A protein surface crowded with lysines, glutamates, asparagines and glutamines is already well served by water. A binder must replace that water with suitable polar partners while finding the nonpolar patches in between. This is the problem posed by a largely helical site on a LysR family transcriptional regulator from Leuconostoc, approached here with a nanobody. All structures and binding effects are computed, and none is measured.

The target sequence, which may be one domain of the protein, is: MQINDFKYYNELYNKKNFTKVAKHFNISQPSISSAIKRLENFFQIKLVIRGNTQSELVFTQAGEQLHQHTVLILNELESAKHELDHLKSRTTTIGLPPILKNA

The starting nanobody, numbered sequentially along its chain, is: EVQLVESGGGLVQAGGSLGLSCSASGLTFEIYENGWYRQAPGKQREFVARIIGDGSPSYADTVKGRFTISRDNAKNTVYLQMNSLKPEDTAVYYCSSVSSGYRLYWGQGTLVTVSS

Predicted structure:
């Protein structure tokens, strides 16, 4: 399971279409499908199934539940990145070296 | 600066209805998803409803058929219509907004109390 799998899942939830998601990320449709399969294997549960038509995607109850958490996970990741980028900017801008570890 | 402000909370008797609104200010970003969450005293915040960019809504099982989420993009406002209210619906209700960059914004919350 990879962090990008959550990004692909989140976008699939919004677009309900593998091809549109693949186009959005400029990657292959099999890459999106593989990401969904990795998530289903990781959680040991079906997240997405076919609906009444061959092209219709339906998110299971587990899939709806996972989406709530995926939003929070991705937001927390972006928050961490922002905070660490801020620290790098402060260190670089001020020119202060890190405190060296010596006893 | 993005700010979300909930309004419409209050005291209502069981079986009654209440409409919540959430006004966004400082929005110059794409709206990815808007949602409503609630937190009862001593419990974790729980999902209530969401509406995504194409207008498709989703609901927690506990509120399906009773609650309706909607959005007015011209007013940057999200609504939650709550019908057939139960004492179990008593909570502080928070609106949320998620940008395409996965930035999550929360409102301050509005209290809904459902009396028997």
């Amino acid at each position: 399971m990879q962090i990008n799998d959550f990004k692909y899942y989140n976008e699939l939830y919004n677009k309900k279409n593998f091809t549109k998601v693949a186009k959005h990320f400029n990657i292959s449709q099999p890459s999106i499908s593989s990401a969904i399969k990795r998530l289903e294997n990781f959680f040991q549960i079906k997240l997405v199934i076919r609906g009444n038509t061959q092209s219709e995607l339906v998110f299971t109850q587990a899939g709806e539940q996972l989406h709530q958490h995926t939003v929070l996970i991705l937001n927390e990741l972006e928050s961490a990145k922002h905070e660490l980028d801020h620290l790098k900017s402060r260190t670089t801008t001020i020119g202060l070296p890190p405190i060296l570890k010596n006893a | 600066e993005v700010q979300l402000v909930e309004s419409g909370g209050g005291l209502v008797q069981a079986g009654g209805s209440l409409g919540l609104s959430c006004s966004a200010s400082g929005l110059t970003f794409e709206i990815y998803e808007n949602g409503w969450y609630r937190q009862a005293p001593g419990k974790q915040r729980e999902f209530v409803a969401r509406i995504i960019g194409d207008g498709s809504p989703s609901y927690a099982d506990t509120v399906k058929g009773r609650f309706t989420i909607s959005r007015d993009n011209a007013k940057n406002t999200v609504y939650l219509q709550m019908n057939s209210l139960k004492p179990e619906d008593t909570a502080v209700y928070y609106c949320s907004s998620v940008s395409s960059g996965y930035r999550l914004y929360w409102g301050q919350g509005t209290l809904v109390t459902v009396s028997s």

In CDR1, Y32 packs and hydrogen bonds against target N10 and N14, while E33 hydrogen bonds to target H67. In CDR2, R50, I52 and S58 gather around target Y13, with R50 also reaching target H67 and E64. In CDR3, V98, Y102, R103 and L104 lie along the target helix bearing V71 and N75. Framework residues F47 and D61 meet target Q68 and Q61, respectively. This nanobody is the first working design, and each variant is compared with the working design of the moment.

With Y32T and I52F in place, the binder is predicted to underperform the working design. Threonine is probably too short to reproduce the tyrosine's contacts with target N10 and N14, and phenylalanine puts a rigid ring where isoleucine rests against target Y13. The variant has no reliably modelled position on the target, so these explanations are inferences.

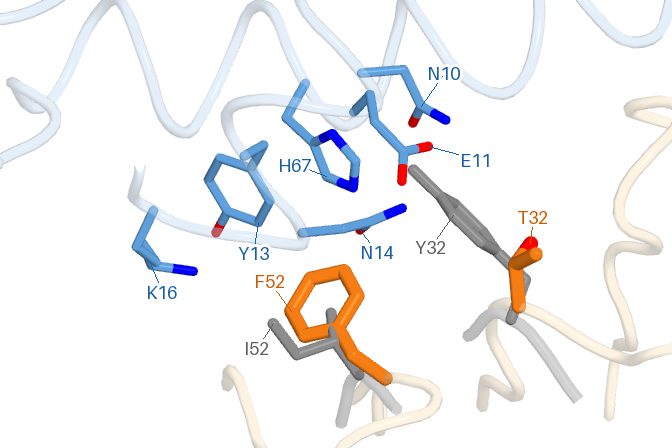
Y32T and I52F near target N10, Y13 and N14, with old side chains in gray, new ones in orange and target residues in blue. Each close-up shows one of several predicted models, with close polar atoms joined by dashes; only those that persist from model to model count as bonds in the text.

The Y32F, I52F, G53Y mutant should bind less avidly than the working design, according to the model. F32 keeps the ring but lacks the hydroxyl for hydrogen bonding, and Y53 adds bulk where glycine just grazes target N14. The binding geometry is again uncertain. I52F is common to both designs so far, which makes it a suspect without isolating it.

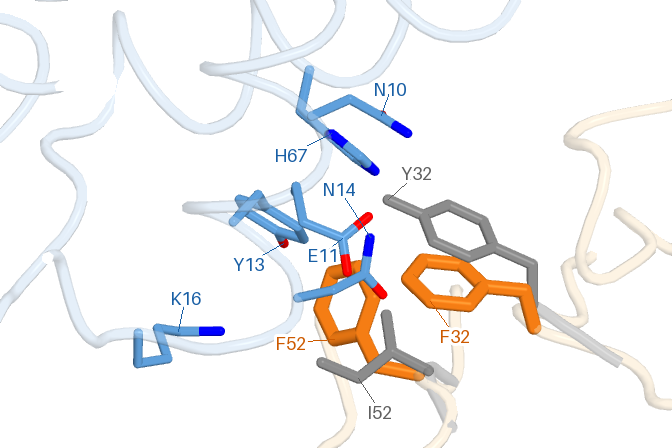
Y32F and I52F overlaid on the earlier pose, near target N10, Y13 and N14.

The next design combines Y32R and I52L, and its predicted affinity is greatly improved. Binder residue 32 gives up its contacts with target N10 and N14 for a salt bridge to target E11, despite the like charge of target K15 nearby. L52 packs against target Y13 as isoleucine did, and binder L104 gains contact with target V71. The new charge pair is a plausible source of the gain, although the substitutions are not tested apart. Both enter the working design.

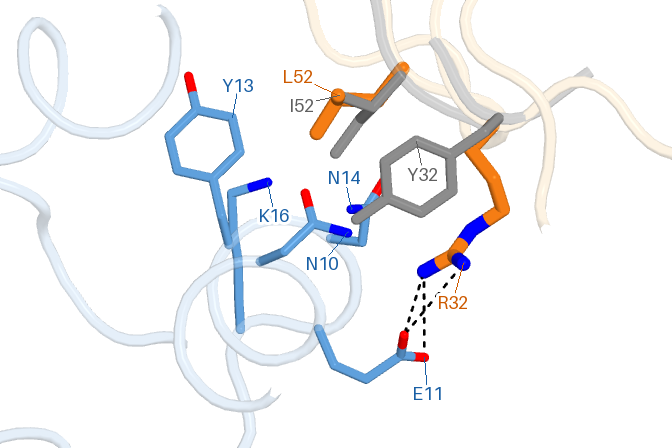
Y32R and I52L beside target N10, E11, Y13 and N14.

The affinity of the F29S, G53N, G101S variant is estimated to be close to that of the working design. Binder positions 29 and 53 make no lasting target contact before or after, and position 101 only brushes target E78. Elsewhere, R32 gains a hydrogen bond to target N10 and L52 meets target N14, while V98 loses target V71. These peripheral changes bring no net benefit and are not kept.

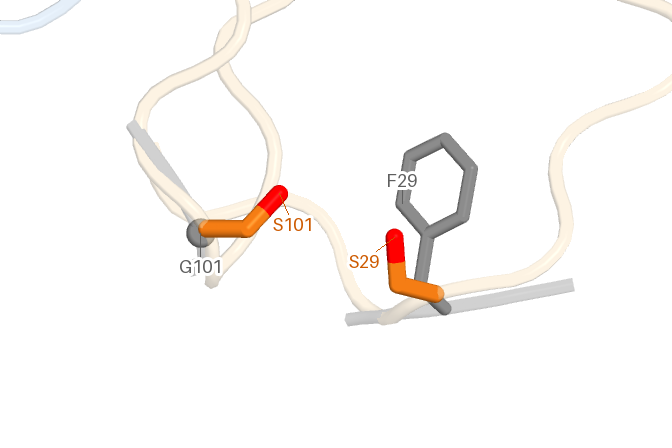
G101S and F29S, with no target residue close enough to be drawn.

Following R32Y and Y102T, the complex is predicted to be far less stable. The reversion removes the positive charge that pairs with target E11. In CDR3, a small threonine replaces a tyrosine that spreads across target K7, L74 and E78, whose hydrocarbon portions suit a broad ring. Either loss could matter, and the model cannot place the variant with confidence.

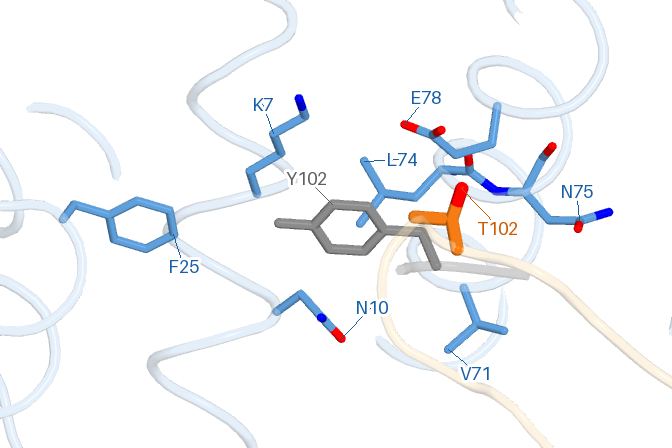
Y102T overlaid on the earlier pose, near target K7, L74 and E78.

Versus the working design, the R50M, S58Y variant is expected to be much the weaker binder. R50 packs against target Y13 and H67, hydrogen bonds to Y13 and forms a salt bridge with target E64. Methionine can imitate its greasy stem but not its charged tip. Tyrosine at binder position 58 may also crowd the spot where serine hydrogen bonds to target Y13, though no dependable structure emerges to show this.

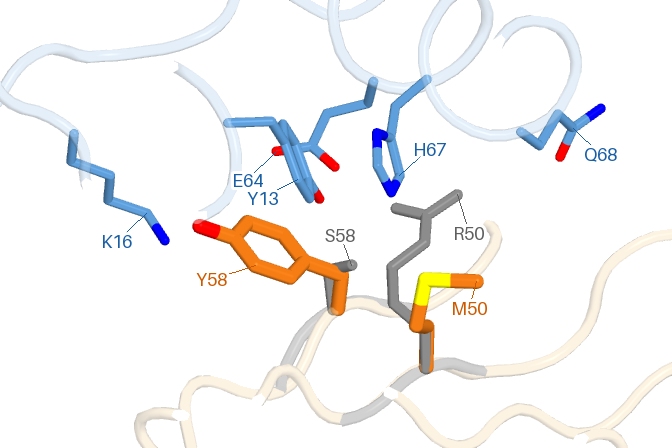
R50M and S58Y overlaid on the earlier pose, near target Y13, E64 and H67.

With L52Y and L104Y in place, the binder is predicted to fall far short of the working design. Both substitutions exchange a compact aliphatic side chain for a long ring with a polar end. L52 rests on target Y13, while L104 packs against target V71 and N75 and hydrogen bonds to N75 through its backbone. The new arrangement is unresolved, but poor fit at either position is a reasonable guess.

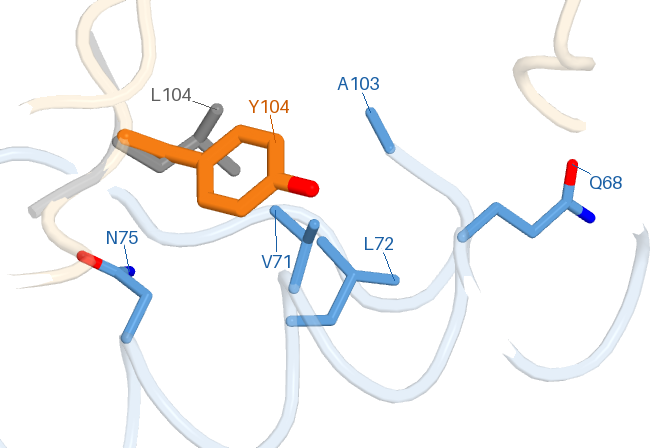
L104Y overlaid on the earlier pose, near target V71, L72 and N75.

The E33N, R50K, V98W mutant is expected to bind much less avidly. Asparagine is shorter than the glutamate that reaches target H67. Lysine retains the charge of R50 but lacks its flat, multiply hydrogen-bonding tip, and tryptophan is far larger than the valine touching target V71. With no trustworthy pose and several changes at once, the design cannot show whether lysine alone would serve.

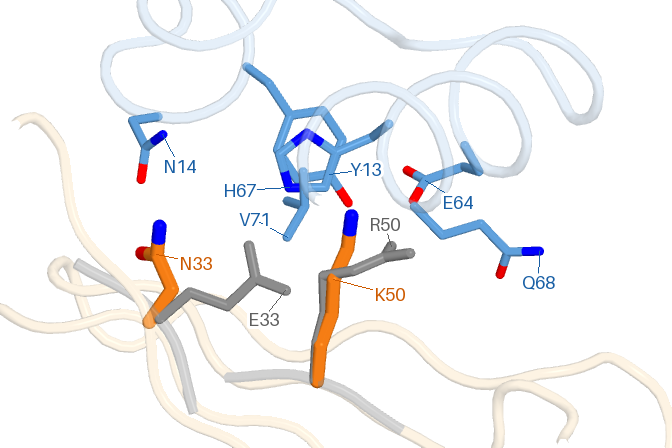
R50K and E33N overlaid on the earlier pose, near target Y13, E64 and H67.

The next design carries S56D and L104R, and its predicted affinity is sharply worsened. Binder S56 lies at the edge of target K16, where an aspartate might seem welcome. Arginine at 104, however, brings a charge to the place where leucine covers nonpolar target V71. That mismatch may outweigh any attraction to the lysine, but the modelled complex is too uncertain to say.

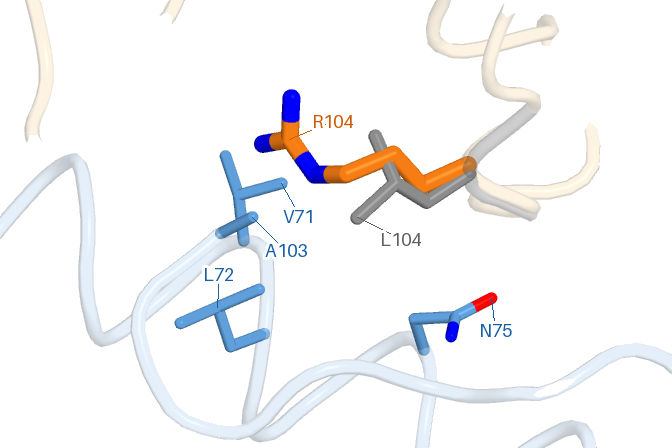
L104R overlaid on the earlier pose, near target V71, L72 and N75.

The affinity of the R50Y, R103N variant is estimated to be far lower than that of the working design. Tyrosine could pack among target Y13 and H67, but cannot form a salt bridge with target E64. Binder R103, which in the working design hydrogen bonds to target S79, becomes a much shorter residue. No convincing pose is found, so the loss cannot be divided between them.

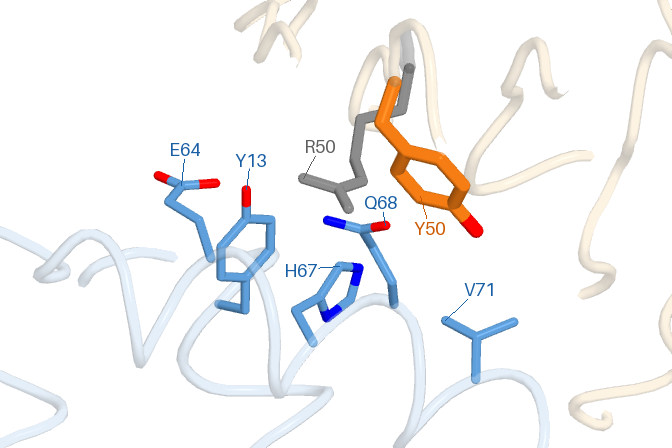
R50Y near target Y13, E64 and H67.

Following L52I, P57T and L104I, the complex is predicted to be more stable. I104 retains the contacts with target V71 and N75, including the backbone hydrogen bond, and also reaches target L72. Branching nearer the backbone seems to suit this patch. The restored I52 still packs against target Y13, so leucine is not needed there.

T57 makes no persistent target contact, yet its CDR2 neighbors gain some. D54 forms a salt bridge with target K16, S58 now hydrogen bonds to target E64, and R50 adds a hydrogen bond to the backbone of that glutamate. Removing proline may let the loop settle differently, though no variant tests this alone. All three substitutions pass into the working design.

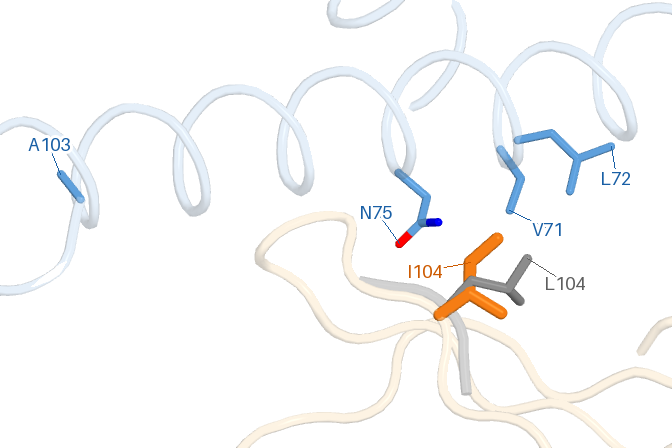
L104I beside target V71, L72 and N75.

Versus this new working design, the R32V, E33D, S58G variant is predicted to be a far weaker binder. Valine cannot pair with target E11, aspartate has less reach toward target H67, and glycine has no hydroxyl to offer target E64. Each substitution shortens or removes a polar contact group, which may explain why the model finds no well-defined complex.

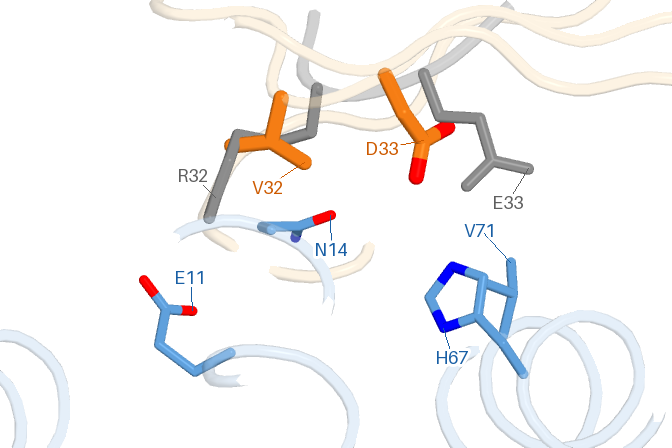
E33D and R32V near target E11, N14 and H67.

With D54G, S56R and Y102V in place, the binder is predicted to underperform the working design by a wide margin. The CDR2 changes remove the partner of target K16 and put a positive charge near it instead. Valine at 102 offers little of the surface that tyrosine lays over target K7, L74 and E78. Both effects are plausible, but the variant's placement remains in doubt.

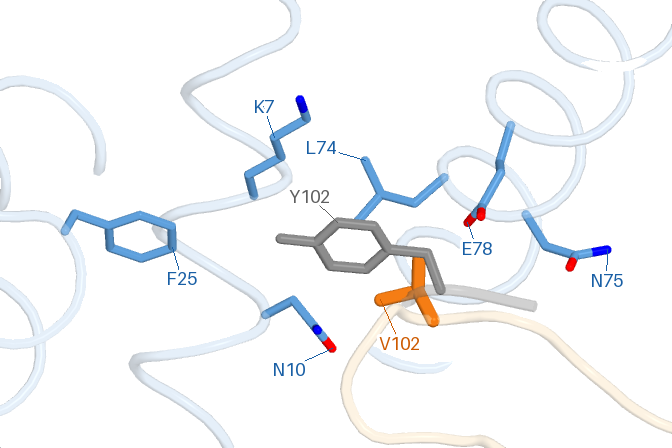
Y102V near target K7, L74 and E78.

The Y102W, R103Q mutant should, by the model's estimate, bind far less avidly. Here the new contacts can be examined. W102 keeps target L74 but trades target K7 and E78 for N10 and V71. Q103 loses the hydrogen bond to target S79 and merely skims target N75. A larger ring thus covers a different patch, and that shift, the lost arginine or both may account for the decline.

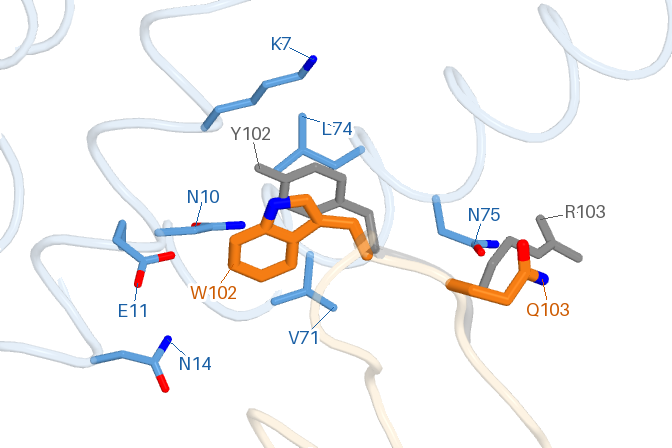
Y102W and R103Q near target K7, N10, V71, L74 and N75.

The next design introduces R32T, D54P and S58N, and its predicted affinity is greatly worsened. T32 makes only glancing contact with target N14, and P54 has no stable contact, so the salt bridges to target E11 and K16 both disappear. Binder D61 also loses its hydrogen bond to target Q61. N58 hydrogen bonds to and packs against target E64, and I52 gains target N14, but these contacts apparently do not compensate.

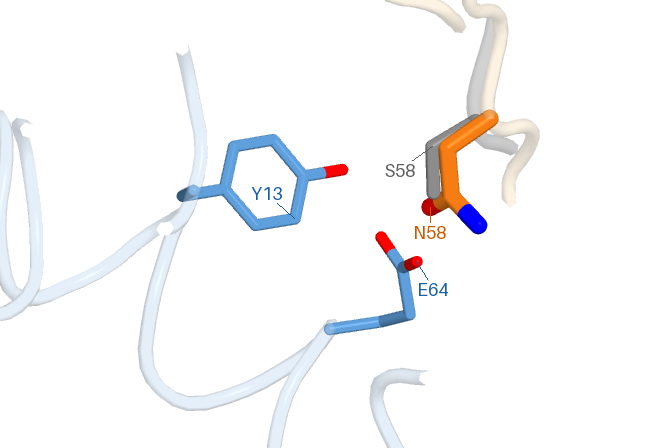
S58N beside target Y13 and E64.

The affinity of the R32P, R50S, R103Q variant is estimated to be far below that of the working design. It removes the arginines that engage target E11, E64 and S79, one from each CDR. Serine is also too small to replace the packing of R50 against target Y13 and H67, and proline may distort CDR1. The model offers no credible pose in which to separate these effects.

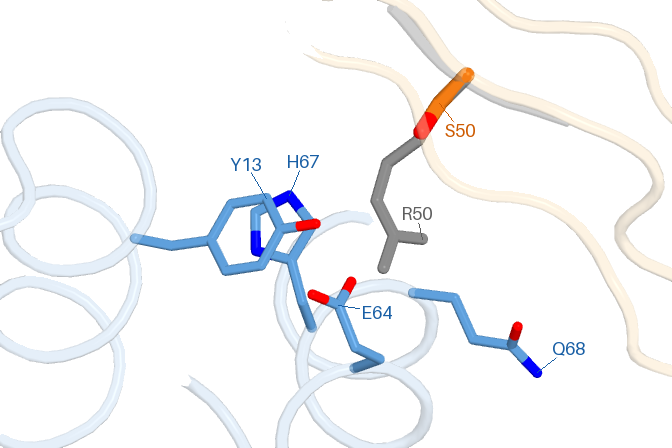
R50S overlaid on the earlier pose, near target Y13, E64 and H67.

Following R32Q, G101S and I104L, the complex is predicted to be less stable. Q32 hydrogen bonds to target N10 and E11 and packs against target N14, but cannot form a salt bridge. L104 holds target N75 while losing target V71 and L72. S101 still only brushes target E78, and it appeared earlier in a design of unchanged predicted affinity. The lost charge pair and reduced nonpolar packing are therefore the likelier causes.

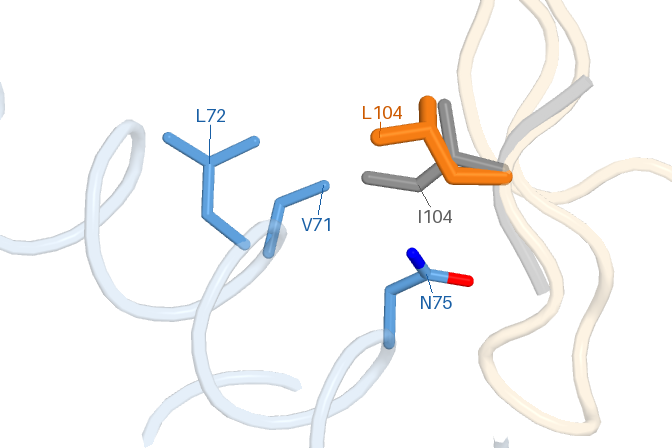
I104L beside target V71, L72 and N75.

The best design overall carries Y32R, P57T and L104I relative to the start, with position 52 back at isoleucine. It is predicted to bind far better than the starting nanobody, although its modelled interface is only moderately certain.

Its sequence is: EVQLVESGGGLVQAGGSLGLSCSASGLTFEIRENGWYRQAPGKQREFVARIIGDGSTSYADTVKGRFTISRDNAKNTVYLQMNSLKPEDTAVYYCSSVSSGYRIYWGQGTLVTVSS

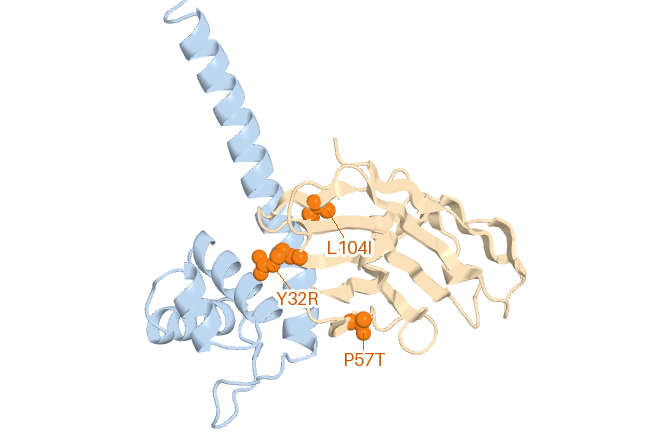
The final complex, with the target in pale blue, the binder in pale orange and side chains that differ from the start as orange spheres.

For this target, the predictions favor matched charges around well-fitted nonpolar contacts. The preferred binder offers arginine at 32 to target E11, arginine at 50 to target E64, Y13 and H67, and aspartate at 54 to target K16. It has isoleucine or leucine at 52 against target Y13, isoleucine at 104 against target V71, L72 and N75, and tyrosine at 102 across target K7, L74 and E78. Binder E33, S58 and R103 supply supporting hydrogen bonds, V98 and F47 add packing, and threonine at 57 accompanies the better-connected CDR2.

The predictions disfavor designs that neutralize the salt bridges, replace R50, put rings at 52 or 104, introduce a charge at 104, or shrink or enlarge Y102. Because every substitution is tested alongside others, these preferences are firmest where several designs agree, as at binder positions 32 and 50.